# Nanobody mutants against a PqqD family peptide modification chaperone

Target, a PqqD family peptide modification chaperone: MSKFIMRHPDLLAVPMDGDLVMMSISQGRYYGINPVGAIIWETLQTPQTMEQLYQAVVAEFAVDAETCANDVQSFITQLLDAQIVQYA

Starting nanobody, numbered sequentially along the chain: QVQLQESGGGLVQAGGSLRLSCAASGRTLVLDTMGWYRQAPGKERELVATIDVRGRTNYADSVRGRFTIARDNAKNTVYLQMNSLNPEDTAVYYCNARDGFWSGEAGKNYWGQGTQVTVSS

This is the structural model for those sequences.
């Protein structure tokens, strides 16, 4: 059964000079994200499965899911490790 | 082991055309912002053209109207069509890929080794 991924509640995200900057108050760290990452973050306004996140990237950038799946999964894993997102 | 490999450089007379290609291995470029930069001897590397994940292009003023950047995601390749070349375009041209997910220190930034373009008078 697929798990849902959601934004971590303690994370702040602000626009800065056309990029999105996210801050973990608990870790005292800043993260910059570029447009593909930003689409994923916006999609996570509601909890999503990994498959739903692949499909959001596919729809937004007109790319094949098999082409982008590894990159999206790697990005989500990095977000989980940094506690920017969590499993619901 | 991401590698960007430029090709298509060479010697050309002023007014001529060249088409540069940049093929990637070890990484799918479809979600990257791709770019071409150039560096003439004794000068800093400068931006020539970019194409983002949505296909939006940006050009340096010195090449606008003469150069065209394009991407072929199926071939994992980006191109630079260079028309109406003049001697001031002489430089080593570098392909660049920027991570579409992370920016700043977390973002990956990949460079090719460069291809020489020489425009004779």
């Amino acid at each position: 059964m697929s798990k849902f991924i959601m934004r971590h509640p303690d994370l702040l995200a602000v626009p800065m000079d056309g990029d999105l900057v996210m801050m973990s108050i608990s870790q005292g760290r800043y993260y910059g994200i570029n447009p593909v990452g930003a689409i994923i973050w916006e999609t996570l306004q509601t909890p999503q499965t990994m498959e739903q996140l692949y499909q959001a990237v596919v729809a937004e950038f007109a790319v094949d899911a098999e082409t982008c799946a590894n990159d999206v999964q790697s990005f989500i894993t990095q977000l989980l490790d940094a506690q920017i997102v969590q499993y619901a | 082991q991401v590698q960007l490999q430029e090709s298509g450089g060479g010697l050309v007379q002023a007014g001529g055309s060249l088409r540069l290609s940049c093929a990637a291995s070890g990484r799918t470029l479809v979600l990257d912002t791709m770019g071409w930069y150039r560096q003439a001897p004794g000068k800093e590397r400068e931006l020539v053209a970019t194409i983002d994940v949505r296909g939006r292009t940006n050009y340096a003023d010195s090449v606008r109207g003469r150069f065209t950047i394009a991407r072929d995601n199926a071939k994992n390749t980006v191109y630079l069509q260079m028309n109406s070349l003049n001697p001031e375009d002489t430089a080593v041209y570098y392909c660049n890929a920027r991570d579409g997910f992370w920016s700043g220190e977390a973002g990956k930034n990949y460079w090719g080794q460069g291809t020489q373009v020489t425009v004779s008078s």

Plausible as they may seem, all structures and binding effects here are computed, not measured.

## 1. Leu31→Gly and Phe101→Tyr

The binder's Leu31, in CDR1, lies against target Val36, Val57, Phe61, Val63 and Cys68. Its Phe101, in CDR3, contacts target Val36, Ile40, Asp71, Val72 and Phe75 and forms a backbone hydrogen bond with Asn34. The double mutant ranks far lower and has no reliable pose. Glycine probably empties a hydrophobic site while tyrosine brings a hydroxyl into oily surroundings, but their effects cannot be separated.

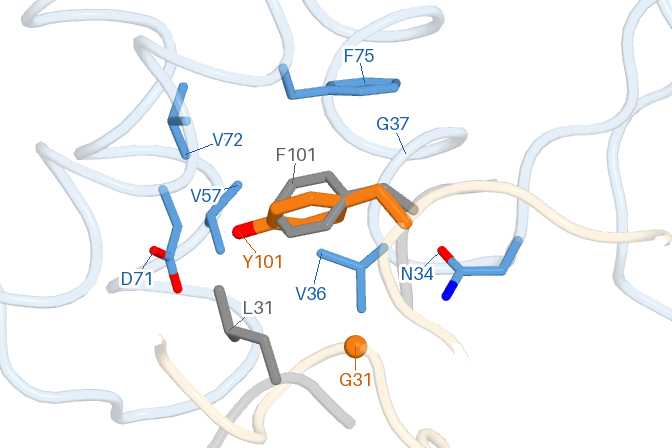
Leu31→Gly and Phe101→Tyr near target Val36, Val57 and Phe75, with old side chains gray, new ones orange and target residues blue. Here and below, any dashes link polar atoms that lie close in one sampled model; the description keeps to bonds found in a majority of the models.

## 2. Lys108→Arg

Lys108 in the binder's CDR3 has no lasting contact with the target. With arginine, predicted affinity is essentially unchanged. Both Arg108 and the binder's Arg27 now form salt bridges with target Asp71, but these may be too exposed to water to add much.

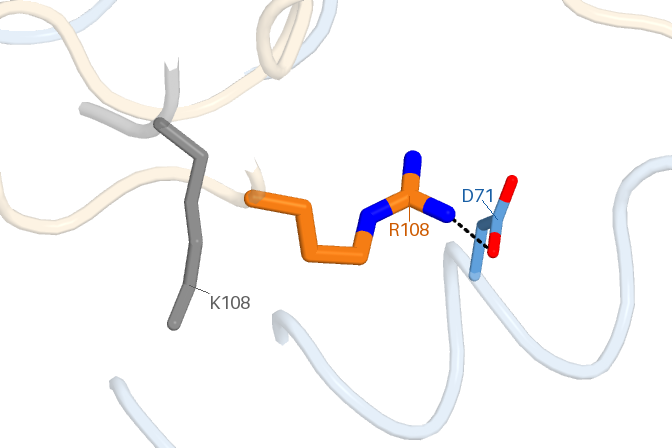
Lys108→Arg beside target Asp71.

## 3. Arg54→Lys

In CDR2, the binder's Arg54 rests against target Glu60 and Phe61, forming a salt bridge with the glutamate. The lysine mutant ranks about level with the running best. It keeps these interactions, so either long, positive side chain seems to serve.

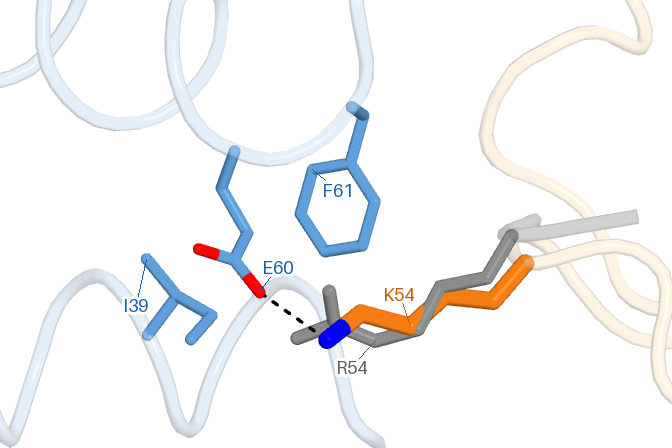
Arg54→Lys with target Ile39, Glu60 and Phe61.

## 4. Trp102→Tyr

The binder's Trp102, in CDR3, sits among target Tyr31, Ile33, Phe75, Gln78, Leu79 and Ile84. It hydrogen-bonds to Gln78 and, through its backbone, to Asn34. Tyrosine is computed to be unfavorable, and its placement is uncertain. A single ring probably cannot cover this broad, mostly nonpolar site as the indole does.

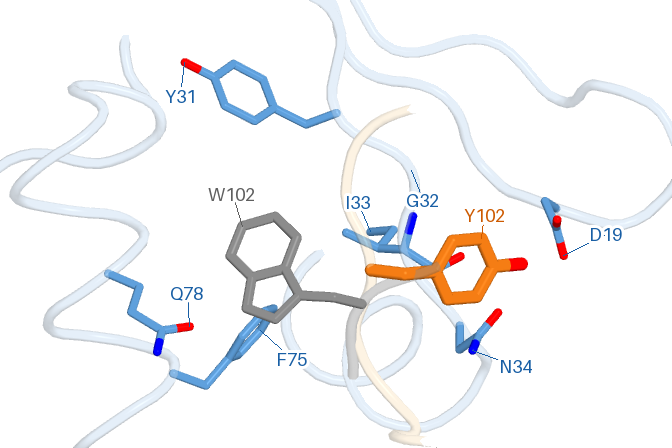
Trp102→Tyr laid onto the earlier pose, near target Tyr31, Ile33, Phe75 and Gln78.

## 5. Asp99→Met and Phe101→Ser

The backbone of binder Asp99, in CDR3, hydrogen-bonds to target Asn34, while binder Phe101 lies between target Val36 and Phe75. Predicted affinity decreases sharply, and no dependable complex emerges. Trading a buried ring for small, polar serine is a plausible cause, although methionine may contribute.

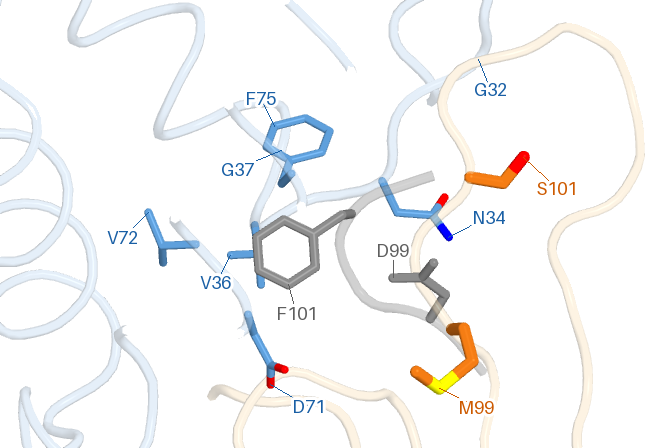
Asp99→Met and Phe101→Ser on the earlier pose, with target Asn34, Val36 and Phe75.

## 6. Arg98→Leu

Arg98 in the binder's CDR3 only grazes target Asn34. Leucine leaves the ranking about where it was and makes no persistent contact. Binder Arg27 pairs with target Asp71, and binder Val53 and Arg54 reach target Pro35. Meanwhile, binder Leu31 leaves target Val57, and the backbone bonds from binder Asp99 and Gly100 to target Asn34 and Val36 disappear. These shifts may offset one another.

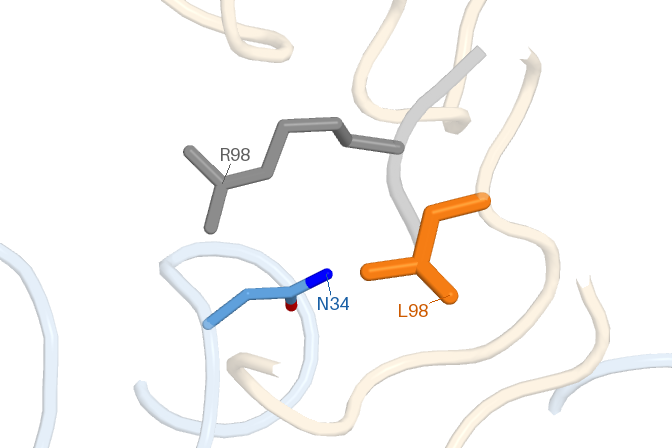
Arg98→Leu next to target Asn34.

## 7. Gly100→Arg and Phe101→Ile

The binder's Gly100 forms backbone hydrogen bonds with target Val36 and Gly37, and its neighbor Phe101 occupies the site by target Phe75. This pair is computed to be strongly unfavorable, with no trustworthy pose. Arginine may not fit where the backbones approach so closely, and branched isoleucine may replace the flat ring poorly.

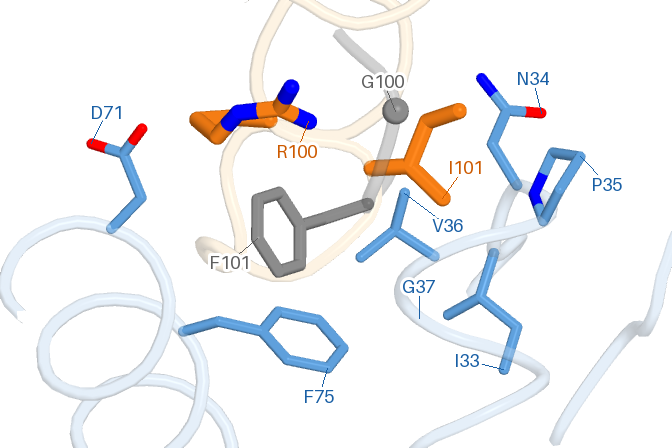
Gly100→Arg and Phe101→Ile on the earlier pose, near target Asn34, Val36, Gly37 and Phe75.

## 8. Thr28→Ser

Thr28, in the binder's CDR1, brushes target Thr67 and Asp71. The serine mutant ranks higher and becomes the running best. Ser28 keeps only a faint contact with Thr67. Binder Arg27 gains the salt bridge to Asp71, and binder Val53 and Arg54 meet target Pro35, while binder Asp99, Gly100 and Trp102 lose backbone bonds around target Asn34 and Val36. Similar shifts brought no benefit in mutant 6, so the contacts do not explain the gain.

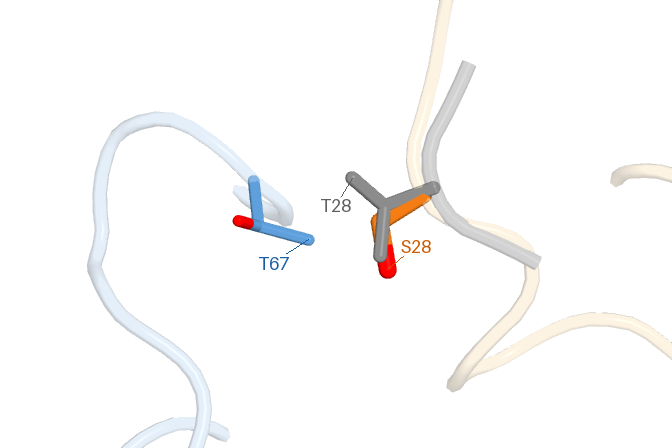
Thr28→Ser near target Thr67, with the old binder laid onto the new pose.

## 9. Asp99→Glu

In the running best, binder Asp99 sits close to the like charge of target Asp71. Predicted affinity increases with glutamate, which is carried forward. Glu99 remains near Asp71, and no new contact accounts for the result. Its extra methylene may give the carboxylate more freedom to ease the repulsion.

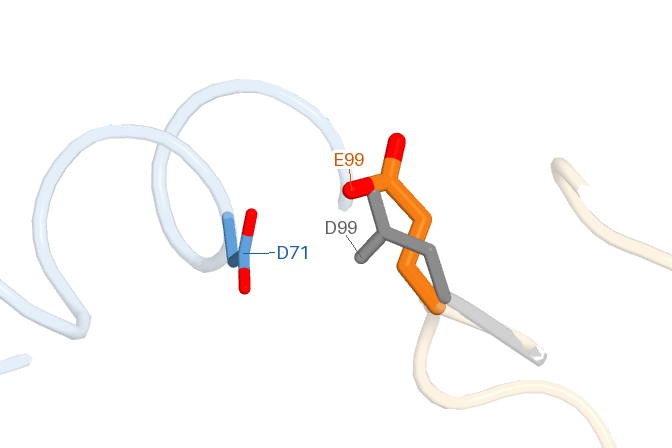
Asp99→Glu near target Asp71.

## 10. Arg27→Ser and Val53→Asp

The binder's Arg27, in CDR1, forms a salt bridge with target Asp71, and its Val53, in CDR2, nestles against target Pro35, Val36 and Phe61. The mutant ranks far below the running best and cannot be placed reliably. Serine gives up the ion pair, and aspartate would press a charge into a hydrophobic patch. The latter looks costlier, though neither is tested alone.

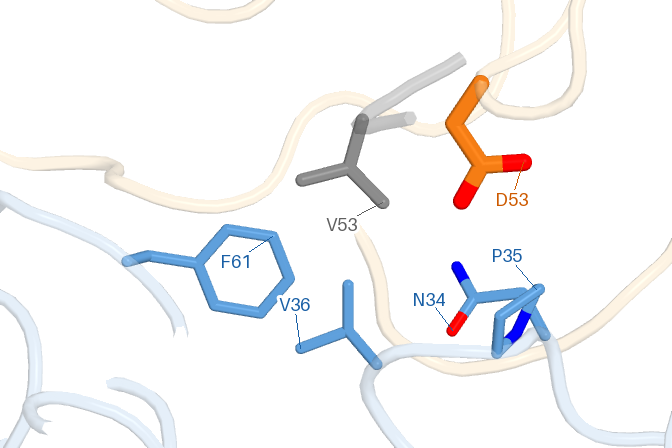
Val53→Asp among target Pro35, Val36 and Phe61.

## 11. Leu31→Phe and Ser103→Arg

Binder Leu31 now contacts target Val57, Phe61 and Cys68. Binder Ser103, in CDR3, lies along the target strand at Gly32 and Ile33, hydrogen-bonding to both backbones and to Asp19. Together the mutations cause a large decrease in predicted affinity, leaving the pose unresolved. Both add bulk, so crowding at either site could be responsible.

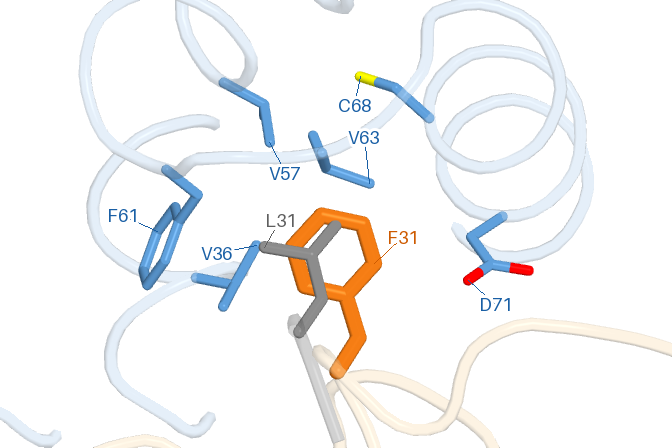
Leu31→Phe with target Val57, Phe61 and Cys68.

## 12. Phe101→Pro and Lys108→Arg

The binder's Phe101 touches target Val36, Gly37, Ile40, Asp71, Val72 and Phe75, while its Lys108 has no regular partner. The combination is computed to be favorable, and both mutations join the running best.

Pro101 keeps the backbone bond to target Asn34 but lies against Phe75, Gln78 and Leu79, and Arg108 just reaches target Ser74. Binder Leu31 and Glu99 now contact Phe75, and Glu99 hydrogen-bonds to Ser74. Binder Trp102 loses Phe75, and binder Ser103 loses its bond to target Asp19. Proline may stiffen the loop and make room for its neighbors, but this mutant alone cannot assign the credit.

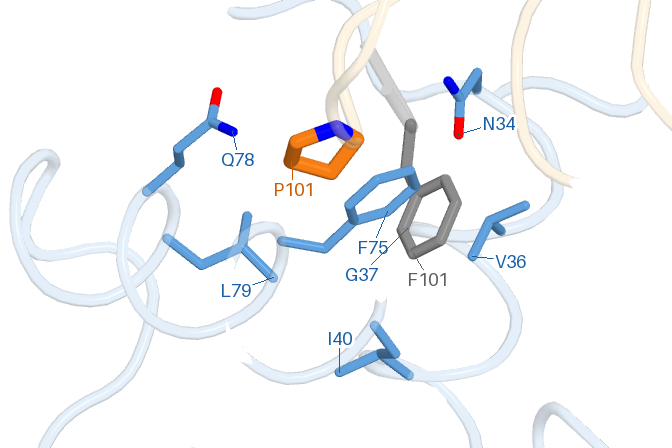
Phe101→Pro with target Asn34, Phe75, Gln78 and Leu79.

## 13. Trp102→Leu

Binder Trp102 now spans target Tyr31, Ile33, Gln78, Leu79, Ala82 and Ile84, with hydrogen bonds to Asn34 and Gln78. The leucine mutant ranks lower. Leu102 merely skims the site and makes neither bond. Binder Arg108 gains contact with target Gln78, while binder Ser103 loses contact with Asn34. Leucine is hydrophobic but apparently too small.

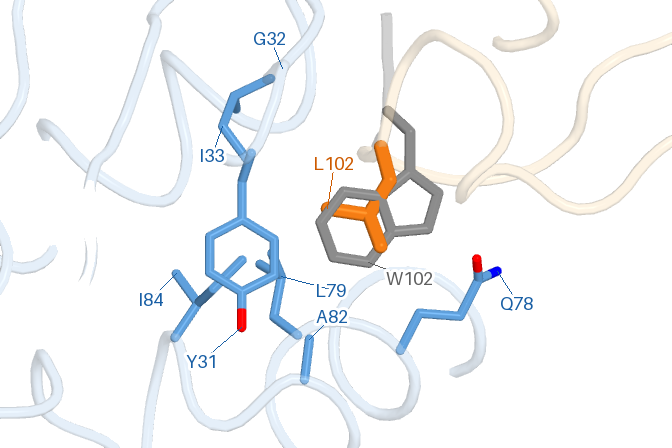
Trp102→Leu among target Tyr31, Ile33, Leu79 and Ile84.

## 14. Arg27→Ile and Arg56→Glu

The binder's Arg27 pairs with target Asp71. Its Arg56, in CDR2, forms a salt bridge with target Asp19 and a hydrogen bond to the Asp17 backbone. Predicted affinity decreases. Neither replacement holds a contact, and binder Val53 loses target Pro35, though binder Leu31 gains Asp71. Removing positive charges, and reversing one, probably suits this acidic surface poorly, but each mutation's share is unknown.

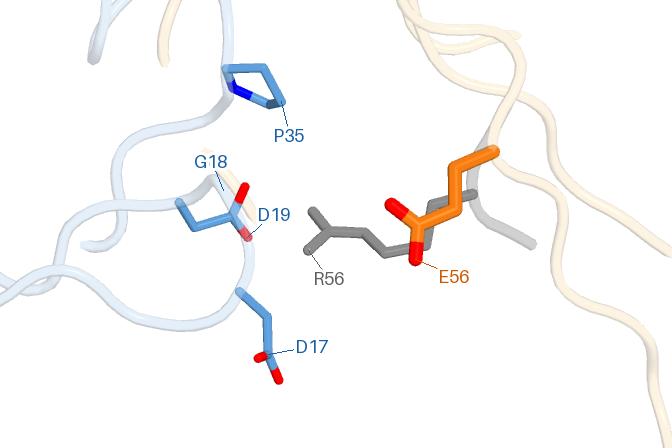
Arg56→Glu near target Asp17 and Asp19.

## 15. Glu99→Asp and Trp102→Thr

Binder Glu99 hydrogen-bonds to target Ser74 and Gln78 and leans on Phe75, while binder Trp102 fills the site between target Tyr31 and Leu79. The result is computed to be highly unfavorable. Asp99 scarcely reaches the glutamate's partners, Thr102 retains only the backbone bond to target Asn34, and binder Ser103 loses its bond to target Ile33. Both side chains appear too short.

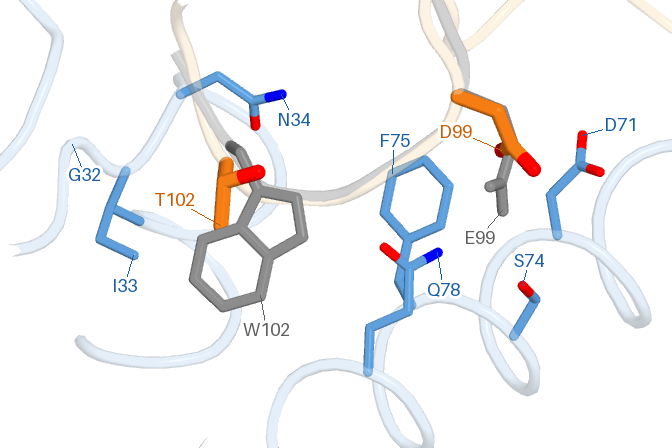
Glu99→Asp and Trp102→Thr with target Ile33, Ser74, Phe75 and Gln78.

## 16. Ser103→Ile

The binder's Ser103 hydrogen-bonds to the backbone of target Gly32 and Ile33 and touches Asn34. Isoleucine has little effect on predicted affinity and is not kept. It preserves the backbone pairing with Gly32 and lies against target Asp19, Gly32, Ile33 and Asn34. That added surface may compensate for the lost hydroxyl.

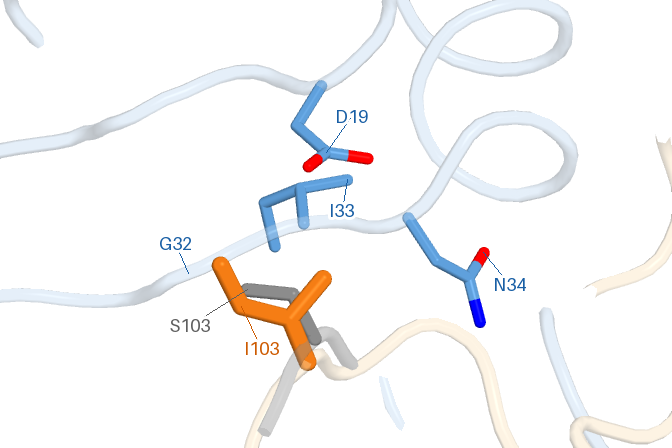
Ser103→Ile along target Asp19, Gly32, Ile33 and Asn34.

## 17. Pro101→Phe

Binder Pro101 sits against target Phe75, Gln78 and Leu79, and this mutation restores the original residue while retaining Arg108. It ranks lower. The ring returns to the site by target Val36, Ile40 and Val72, binder Trp102 regains Phe75, and binder Ser103 regains target Asp19. However, binder Leu31 and Glu99 lose Phe75, and Glu99 loses its bond to target Ser74. This isolates a benefit from proline, probably through loop shape and the contacts it allows its neighbors.

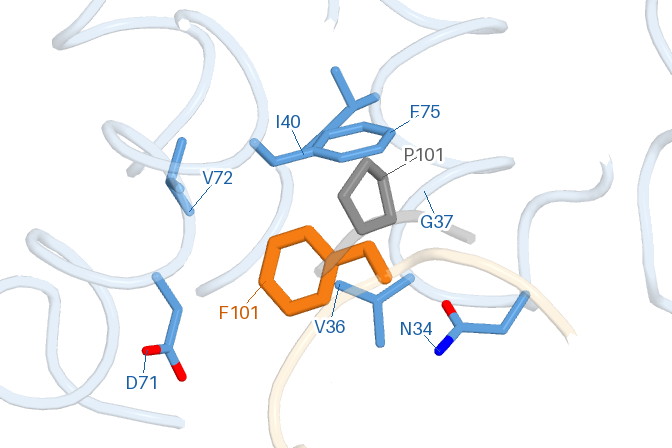
Pro101→Phe with target Val36, Ile40, Val72 and Phe75.

## 18. Arg56→His and Gly100→Phe

The binder's Arg56 engages target Asp17 and Asp19, and the backbone of its Gly100 hydrogen-bonds to target Asn34. Predicted affinity decreases steeply, and no convincing pose is found. Shorter, mostly neutral histidine is unlikely to sustain the salt bridge, and phenylalanine may clash or distort the loop. Either could drive the loss.

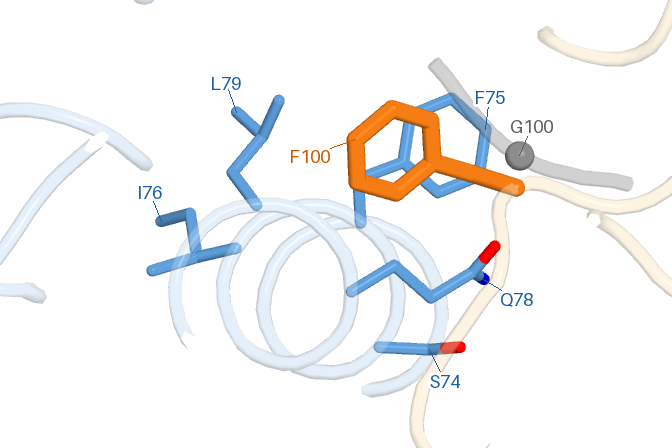
Gly100→Phe laid onto the earlier pose, near target Ser74, Phe75, Gln78 and Leu79.

## 19. Trp102→Val

Binder Trp102 covers the target surface from Tyr31 and Ile33 across to Leu79 and Ile84. With valine, the mutant ranks far lower. Val102 keeps only Tyr31, and binder Ser103 loses its bond to target Ile33 and its contact with Asn34. A side chain this small probably leaves the site largely empty and the adjoining loop unsupported.

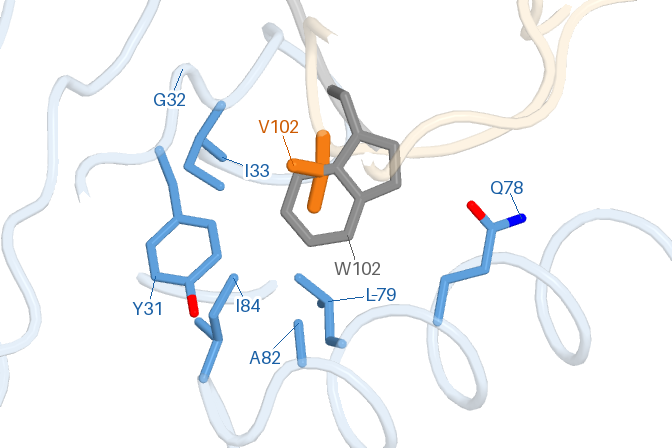
Trp102→Val among target Tyr31, Ile33, Leu79 and Ile84.

## What this target wants from a binder

The best design is mutant 12, which carries Thr28→Ser, Asp99→Glu, Phe101→Pro and Lys108→Arg. It ranks far higher than the starting nanobody, and its interface is predicted with confidence.

Final sequence: QVQLQESGGGLVQAGGSLRLSCAASGRSLVLDTMGWYRQAPGKERELVATIDVRGRTNYADSVRGRFTIARDNAKNTVYLQMNSLNPEDTAVYYCNAREGPWSGEAGRNYWGQGTQVTVSS

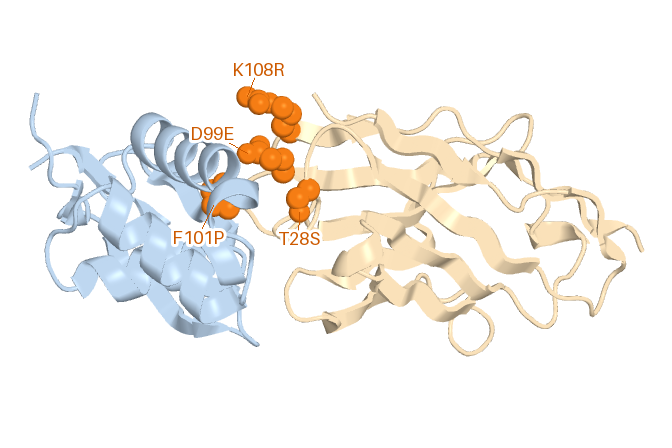
The final complex, with the target pale blue, the binder pale orange and side chains that differ from the start as orange spheres.

The predictions favor a binder anchored by CDR3. The clearest preference is for tryptophan at position 102, in the site lined by target Tyr31, Ile33, Leu79 and Ile84, where every smaller replacement tried ranks lower. Proline is preferred to phenylalanine at binder position 101, and glutamate to aspartate at 99, where it can reach target Ser74 and Gln78. Backbone hydrogen bonds from binder residues 100–103 to target Gly32 and Asn34 appear to hold the loop in place.

Around this core, the models support hydrophobic binder Leu31 and Val53 against target Val36 and Phe61, and positive residues at binder positions 27, 54 and 56 facing target Asp71, Glu60 and Asp19. Lysine serves as well as arginine at 54, and serine is favored over threonine at 28 for unclear reasons. Binder positions 98, 103 and 108 tolerate the single mutations tried.

The predictions argue most firmly against shrinking binder Trp102. They also discourage bulk at binder position 100, a charge at 53, glycine or phenylalanine at 31, and loss of the arginines at 27 and 56, although these warnings rest only on double mutants.